# Mutating a nanobody against a cyanobacterial nitrate reductase

The target is nitrate reductase from Cyanobacteriota, possibly just one domain of it.

Target sequence: MDFFSRTNLKADSAKVKQIKTWLTETLSLDETVTISLNQLTCHEPGCPPIETAIVIMEEAPKQYKIHKSIAEIERTDIEQLIEQ

Starting nanobody, numbered sequentially like the target: EVQLLESGGGLVQPGGSLRLSCAASGFTFSNSNMSWVRQAPGKGPEWVSGIIRIANVAYYARSVKGRFTISRDNSKNTLYLQMNSLRAEDTAVYYCARDNDERNTITFGEPFDYRGQGTLVTVSS

Predicted complex (target, then binder):
Amino acid sequence: MDFFSRTNLKADSAKVKQIKTWLTETLSLDETVTISLNQLTCHEPGCPPIETAIVIMEEAPKQYKIHKSIAEIERTDIEQLIEQ
Amino acid sequence: EVQLLESGGGLVQPGGSLRLSCAASGFTFSNSNMSWVRQAPGKGPEWVSGIIRIANVAYYARSVKGRFTISRDNSKNTLYLQMNSLRAEDTAVYYCARDNDERNTITFGEPFDYRGQGTLVTVSS
């Protein structure tokens, strides 16, 4: 039995591009900076059910966390990262 | 062709340690995101840990965080899982999996691409 699908499950590419644009604008990133979006699921009690970990690779990796799926992230969530 | 071969499983007492290895071939290992997934008897697959190609940032399921460490050696095309403080509930077949991404975007817990045949870890007193 194959326990894993061989299909590629991907976030909507337009949404991903939009989020990366918001990050670049909000954090004033150079256009060559690599941004990774990493959606995590947690089924354990007390854990947020879905969150997005953001890795931004400048001189060293900077990491942010938003307690929403990639699909649910809005511009205001990105803008709130400055307050951290 | 993509090949992933897990090894290092065995029988260990609670509190013990094991190190799993996954030998990879047939793809550019260093440019891949990799995961460990396990399946306990009679249960569905459970994502354990993942490591992304960017800066080798690692993520862990809450059930193993602080006890397990994922790592990779790109010069040997090998992924590792160091498992410490093992518990009976860690008994499972452990699979190495290649996550596929597009534009550095990954959804962990639902690996899409390939997995090996697995290596059995049994934690029993």
């Amino acid at each position: 039995m194959d326990f894993f699908s061989r299909t590629n499950l991907k976030a909507d590419s337009a949404k991903v591009k939009q989020i990366k644009t918001w990050l670049t604008e909000t954090l004033s990133l150079d256009e060559t900076v690599t941004i990774s979006l990493n959606q995590l699921t947690c089924h354990e009690p007390g854990c947020p059910p879905i969150e997005t970990a953001i890795v931004i690779m400048e001189e060293a990796p900077k990491q942010y966390k938003i307690h929403k799926s990639i699909a649910e992230i809005e511009r205001t969530d990105i803008e709130q990262l400055i307050e951290q | 062709e993509v090949q992933l071969l897990e090894s290092g499983g065995g029988l260990v007492q609670p509190g013990g340690s094991l190190r799993l290895s996954c030998a990879a071939s047939g793809f550019t290992f260093s440019n891949s995101n990799m995961s460990w997934v396990r399946q306990a008897p009679g249960k569905g697959p459970e994502w354990v840990s993942g490591i992304i190609r960017i800066a080798n940032v690692a993520y862990y399921a809450r059930s193993v965080k602080g006890r397990f460490t994922i790592s990779r050696d790109n010069s040997k095309n090998t992924l590792y899982l160091q498992m410490n403080s093992l518990r009976a509930e860690d008994t499972a077949v452990y699979y190495c999996a290649r996550d596929n991404d597009e534009r550095n975007t990954i959804t962990f817990g639902e690996p899409f691409d390939y997995r090996g045949q697995g290596t059995l870890v049994t934690v029993s007193s």

All structures and binding effects here come from computation rather than measurement.

## Design 1: P to E at position 111

Taken alone, this variant may well bind more tightly than the starting design, according to the prediction. The proline, in the binder's CDR3 loop, rests against target F4, whereas the glutamate lies against target K10. Binder W47 also gains a contact with target L40. An acid plausibly suits the nearby lysine, although no salt bridge appears. This design becomes the baseline.

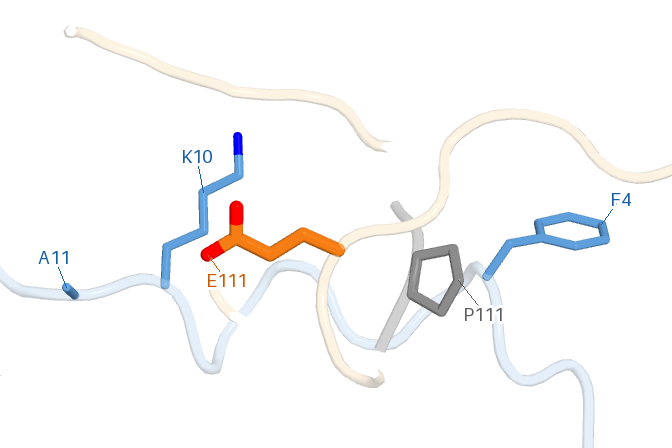
P to E at position 111, with the old side chain in gray, the new one in orange, and target F4, K10 and A11 in blue. Each close-up shows one of several predicted models, with close polar atoms joined by dashes; the text counts only contacts that most of the models share.

## Design 2: F to I at position 108

The predicted binding outlook for this mutation is strongly negative. In CDR3, F108 lies against target N38 and L40 while its backbone hydrogen-bonds to that of target Q39. The isoleucine variant cannot be placed reliably on the target. A shorter, branched side chain probably cannot cover the surface that the ring does. The baseline keeps F108.

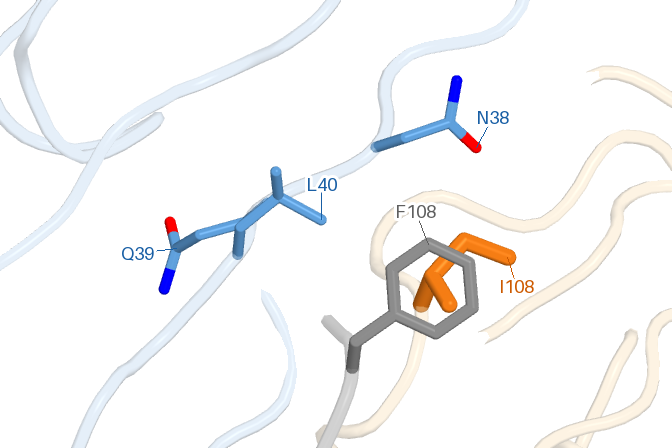
F to I at position 108, overlaid on the baseline's pose, with target N38, Q39 and L40.

## Design 3: I to V at position 54

This mutation leaves predicted affinity about where it was. The CDR2 isoleucine touches target T34 and M57; valine keeps M57 and trades T34 for target S36 and V55. This patch of strand seems to accept either branched hydrophobic residue. The baseline is unchanged.

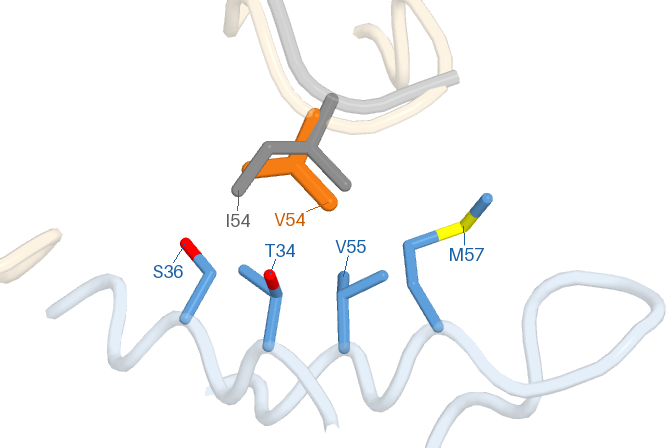
I to V at position 54, with target T34, S36, V55 and M57.

## Design 4: N to D at position 100

With aspartate here, the binder is expected to grip the target about as well as the baseline does. Neither residue makes a lasting target contact from this CDR3 position, which may be why the added charge matters little. Binder E111 picks up a contact with target N8, but the mutation is not carried forward.

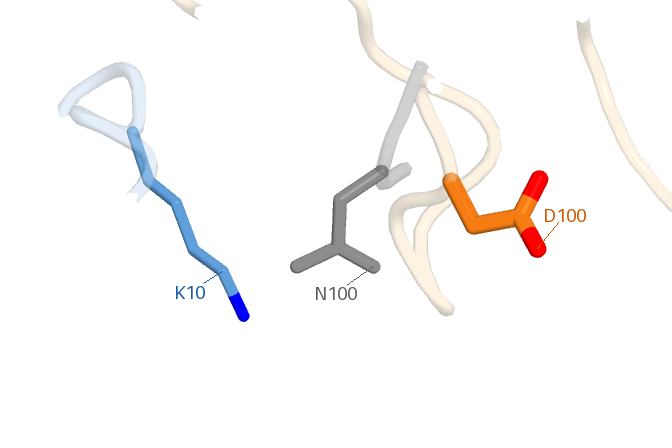
N to D at position 100, with target K10.

## Design 5: I to Y at position 106

In terms of predicted binding, tyrosine makes the binder far inferior to the baseline. In CDR3, I106 forms backbone hydrogen bonds with the backbones of target L37 and Q39, as neighbouring strands do in a sheet. The variant has no dependable bound structure. The bulky ring may keep the two backbones from pairing, and I106 stays.

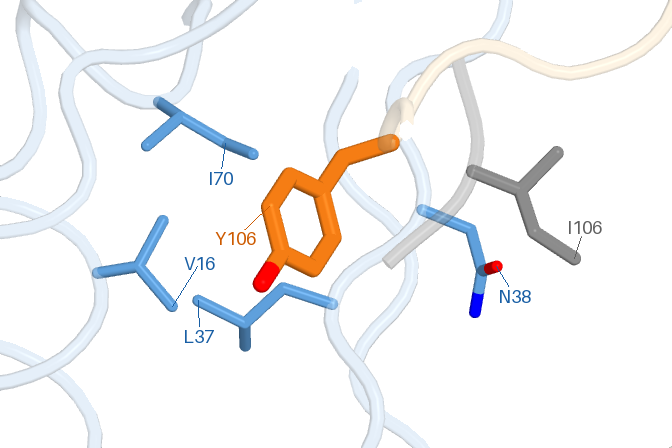
I to Y at position 106, with target V16, L37, N38 and I70.

## Design 6: F to L at position 112

On its own, this mutation is predicted to make binding much weaker than the baseline's. F112, late in CDR3, sits against target F3 and F4; with leucine, the binder's placement becomes uncertain. Leucine is still hydrophobic, so this pair of target rings may need a broad aromatic partner. The mutation is dropped.

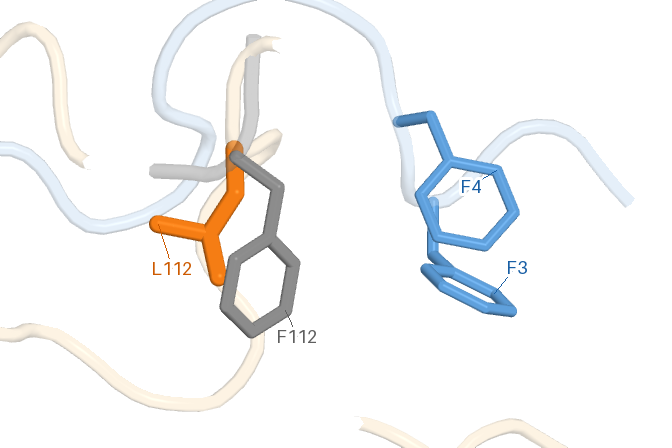
F to L at position 112, with target F3 and F4.

## Design 7: I to R at position 106

The computed outlook for binding is sharply negative. Isoleucine's backbone pairs with target L37 and Q39, but arginine yields no trustworthy complex. Like tyrosine, it is larger and more polar than isoleucine and probably fits poorly beside the paired strands, where burying a charge would add to the cost. The baseline stands.

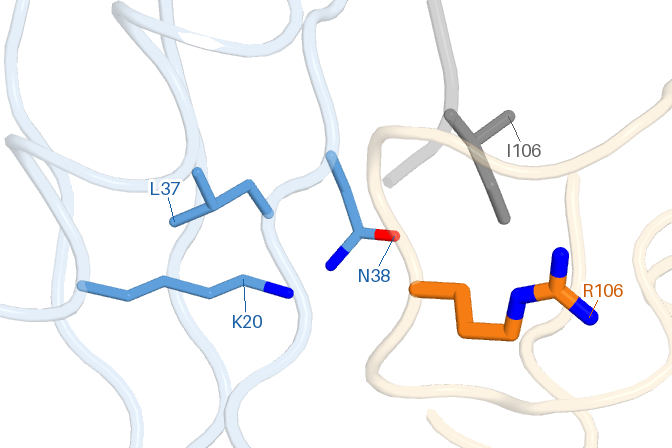
I to R at position 106, overlaid on the baseline's pose, with target K20, L37 and N38.

## Design 8: I to V at position 106

With valine in place, modelled affinity is roughly maintained. The backbone bonds to target L37 and Q39 survive, though binder N104 loses its backbone hydrogen bond to target S36. Set beside tyrosine and arginine, valine suggests that a compact, β-branched hydrophobic residue supports the pairing. Side chains can matter even where the bonds run through the backbone. The baseline retains isoleucine.

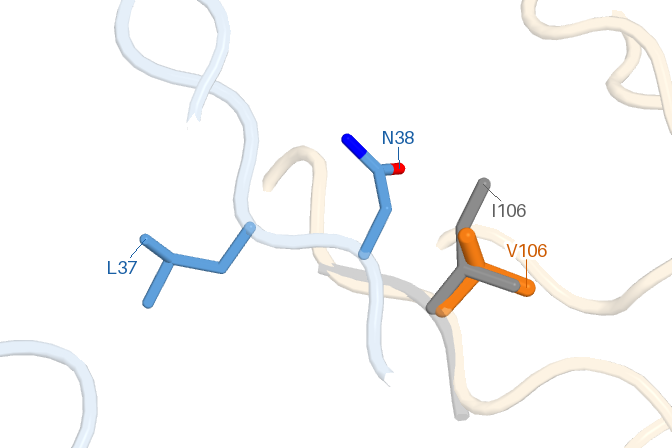
I to V at position 106, with target L37 and N38.

## Design 9: V to N at position 57

With asparagine here, the binder is predicted to hold the target far less well. V57 in CDR2 makes a hydrophobic contact with target V55, and the variant finds no convincing way to bind. An amide facing valine would likely give up water without gaining a hydrogen-bond partner. V57 is kept.

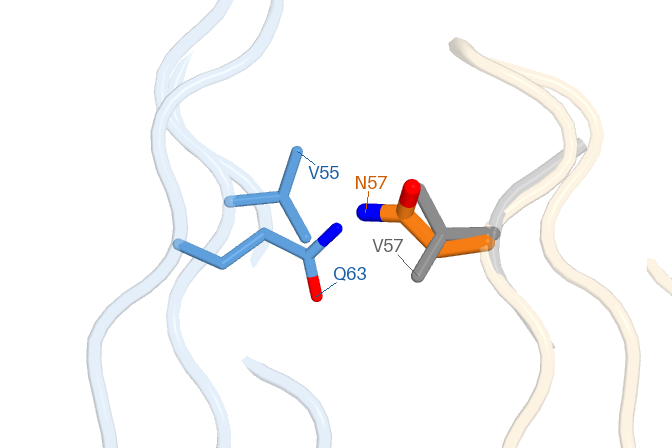
V to N at position 57, overlaid on the baseline's pose, with target V55 and Q63.

## Design 10: R to D at position 103

For binding the target, aspartate is expected to make the binder superior to the baseline. The CDR3 arginine has a backbone hydrogen bond to target K20; aspartate keeps it and adds a salt bridge to the same lysine. Reversing the charge beside this helix residue is the likely source of the gain. Elsewhere, binder Q39 meets target F3, and binder I52 loses touch with target V55. This is the new baseline, carrying E111 and D103.

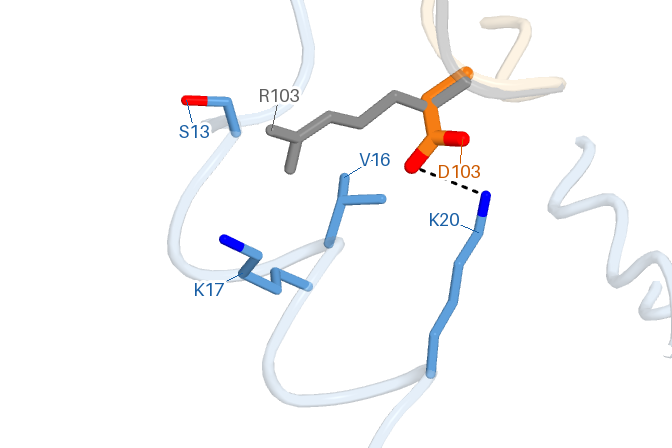
R to D at position 103, with target S13, V16, K17 and K20.

## Design 11: N to R at position 100 and F to Y at position 112

Taken together, these CDR3 mutations are predicted to tighten binding. Y112 keeps the phenylalanine's contact with target F4, preserving the ring that leucine lacks. R100 comes near target K10, where asparagine had no stable contact, but two positive charges do not explain an improvement. Binder I52 and I54 regain target V55 and T34 respectively, while binder Q39 loses target F3. Neither mutation is tested alone, so neither can take the credit. Both join the baseline.

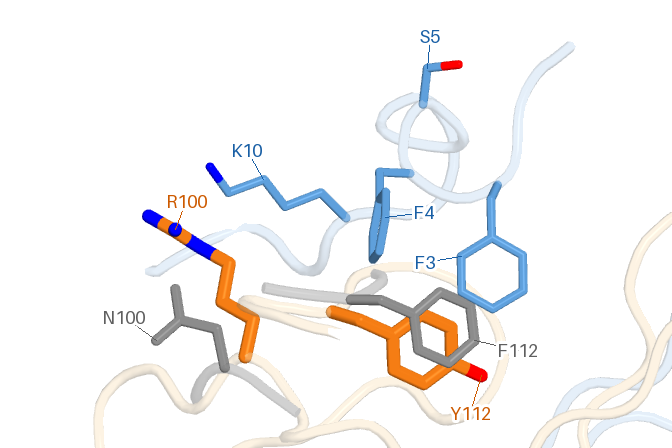
N to R at position 100 and F to Y at position 112, with target F3, F4, S5 and K10.

## Design 12: Y to L at position 59

The modelled binding outlook here is negative. Y59 in CDR2 spans target N38, L40 and A53. Leucine reaches N38 and L40 but not A53, and binder V57 loses its contact with target Q63. The smaller side chain seems to cover this face of the sheet less fully. The baseline keeps tyrosine.

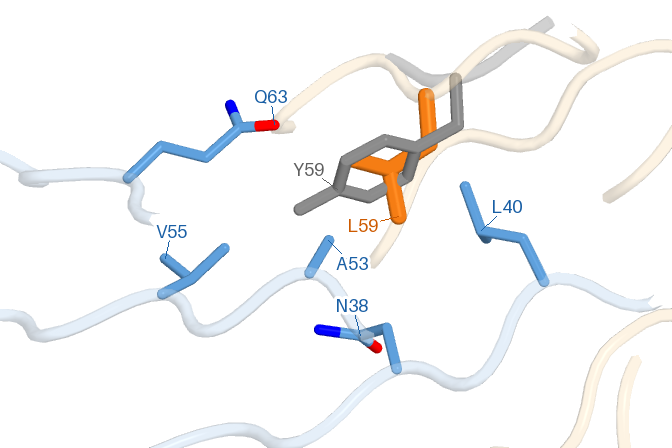
Y to L at position 59, with target N38, L40, A53, V55 and Q63.

## Design 13: I to F at position 52

Computed affinity falls steeply with this mutation. I52 in CDR2 nestles against target N38 and V55, whereas the phenylalanine variant cannot be positioned with any certainty. Both residues are hydrophobic, so shape is the likelier problem: a rigid ring may be too large for the space. I52 remains.

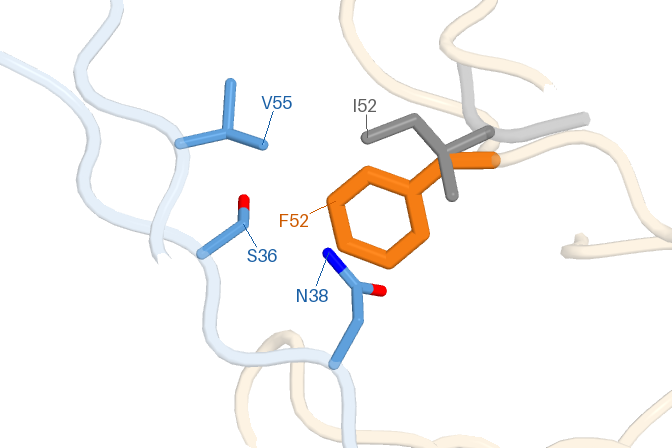
I to F at position 52, with target S36, N38 and V55.

## Design 14: E to W at position 110

With tryptophan here, the binder's predicted grip is far worse. E110 in CDR3 lies along target R6, forms a salt bridge with it and hydrogen-bonds to target H43. Tryptophan only grazes target F3 and S5. Binder R100 no longer sits near the like charge of target K10, but losing the glutamate's polar bonds apparently outweighs any relief. The baseline is unchanged.

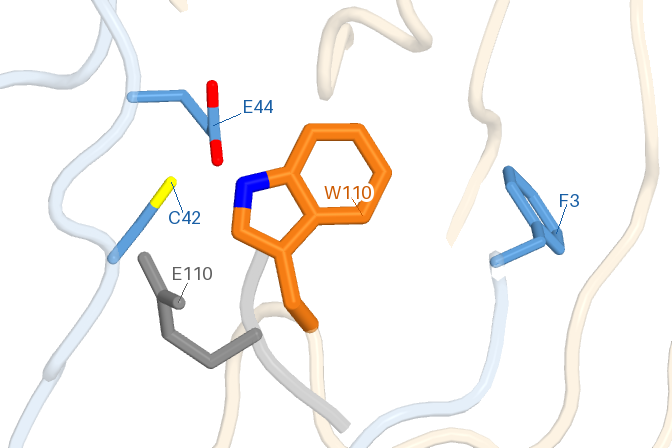
E to W at position 110, with the old binder overlaid on the new pose beside target F3, C42 and E44.

## Design 15: A to D at position 55

In modelled binding, aspartate leaves the binder inferior to the baseline. Both residues touch target P61 from CDR2, and proline offers nothing to balance a charge, which may explain the loss. Other contacts shift too: binder E111 takes over from binder E102 in a salt bridge with target K10, binder I54 gains target S36, and binder R62 loses target P48. Alanine stays.

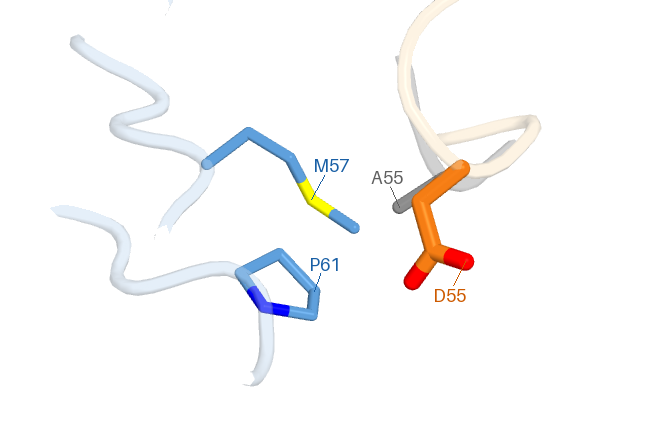
A to D at position 55, with target M57 and P61.

## Design 16: Y to R at position 59

Taken alone, this variant is predicted to bind far less tightly than the baseline. Arginine keeps tyrosine's contact with target L40, hydrogen-bonds to target N38 and forms a salt bridge with target E51. However, it gives up target A53 and approaches the positive charge of target K65. Among other shifts, binder P45 gains a backbone hydrogen bond to target R6, and binder Y95 loses target F3.

New polar bonds do not guarantee a better design. As with leucine, losing the ring probably hurts, and repulsion may add to the penalty. The mutation is not kept.

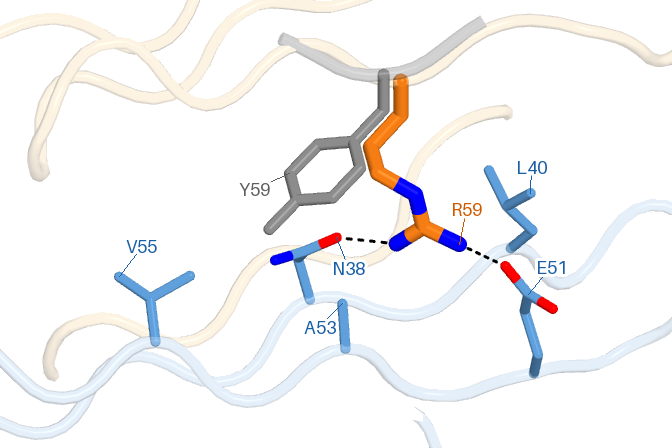
Y to R at position 59, with target N38, L40, E51, A53 and V55.

## The final design

Design 11 is the best overall and is predicted to bind far better than the start. It carries N to R at position 100, R to D at position 103, P to E at position 111 and F to Y at position 112. Confidence in its modelled interface is moderate.

Final sequence: EVQLLESGGGLVQPGGSLRLSCAASGFTFSNSNMSWVRQAPGKGPEWVSGIIRIANVAYYARSVKGRFTISRDNSKNTLYLQMNSLRAEDTAVYYCARDRDEDNTITFGEEYDYRGQGTLVTVSS

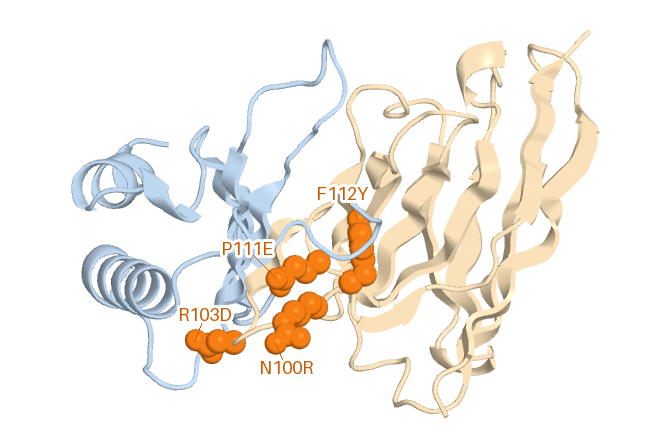
The whole final complex, with the target in pale blue, the binder in pale orange and the side chains that differ from the start as orange spheres.

## What this target wants from a binder

The predictions favor a CDR3 that pairs its backbone with target L37 and Q39 through binder positions 104, 106 and 108. Position 106 does best with isoleucine or valine, and position 108 prefers phenylalanine to isoleucine. An aromatic residue at binder position 112 suits target F4, while framework residues help cover target F3.

Around that core, the predictions favor acids facing the target's basic residues: binder D103 with target K20, binder E110 with target R6, and binder E102 with target K10. Glutamate is also preferred to proline at 111, though it has no steady contact in the final model. Charge matching has limits, since position 100 tolerates aspartate and, alongside Y112, arginine.

In CDR2, the favored surface is mostly hydrophobic and fits closely to the target's sheet: isoleucine at 52, isoleucine or valine at 54, alanine at 55, valine at 57 and tyrosine at 59. The predictions argue against extra bulk at binder positions 52 and 106, aspartate at 55 or asparagine at 57, trading the acid at 110 for tryptophan, and removing the rings at 59, 108 and 112.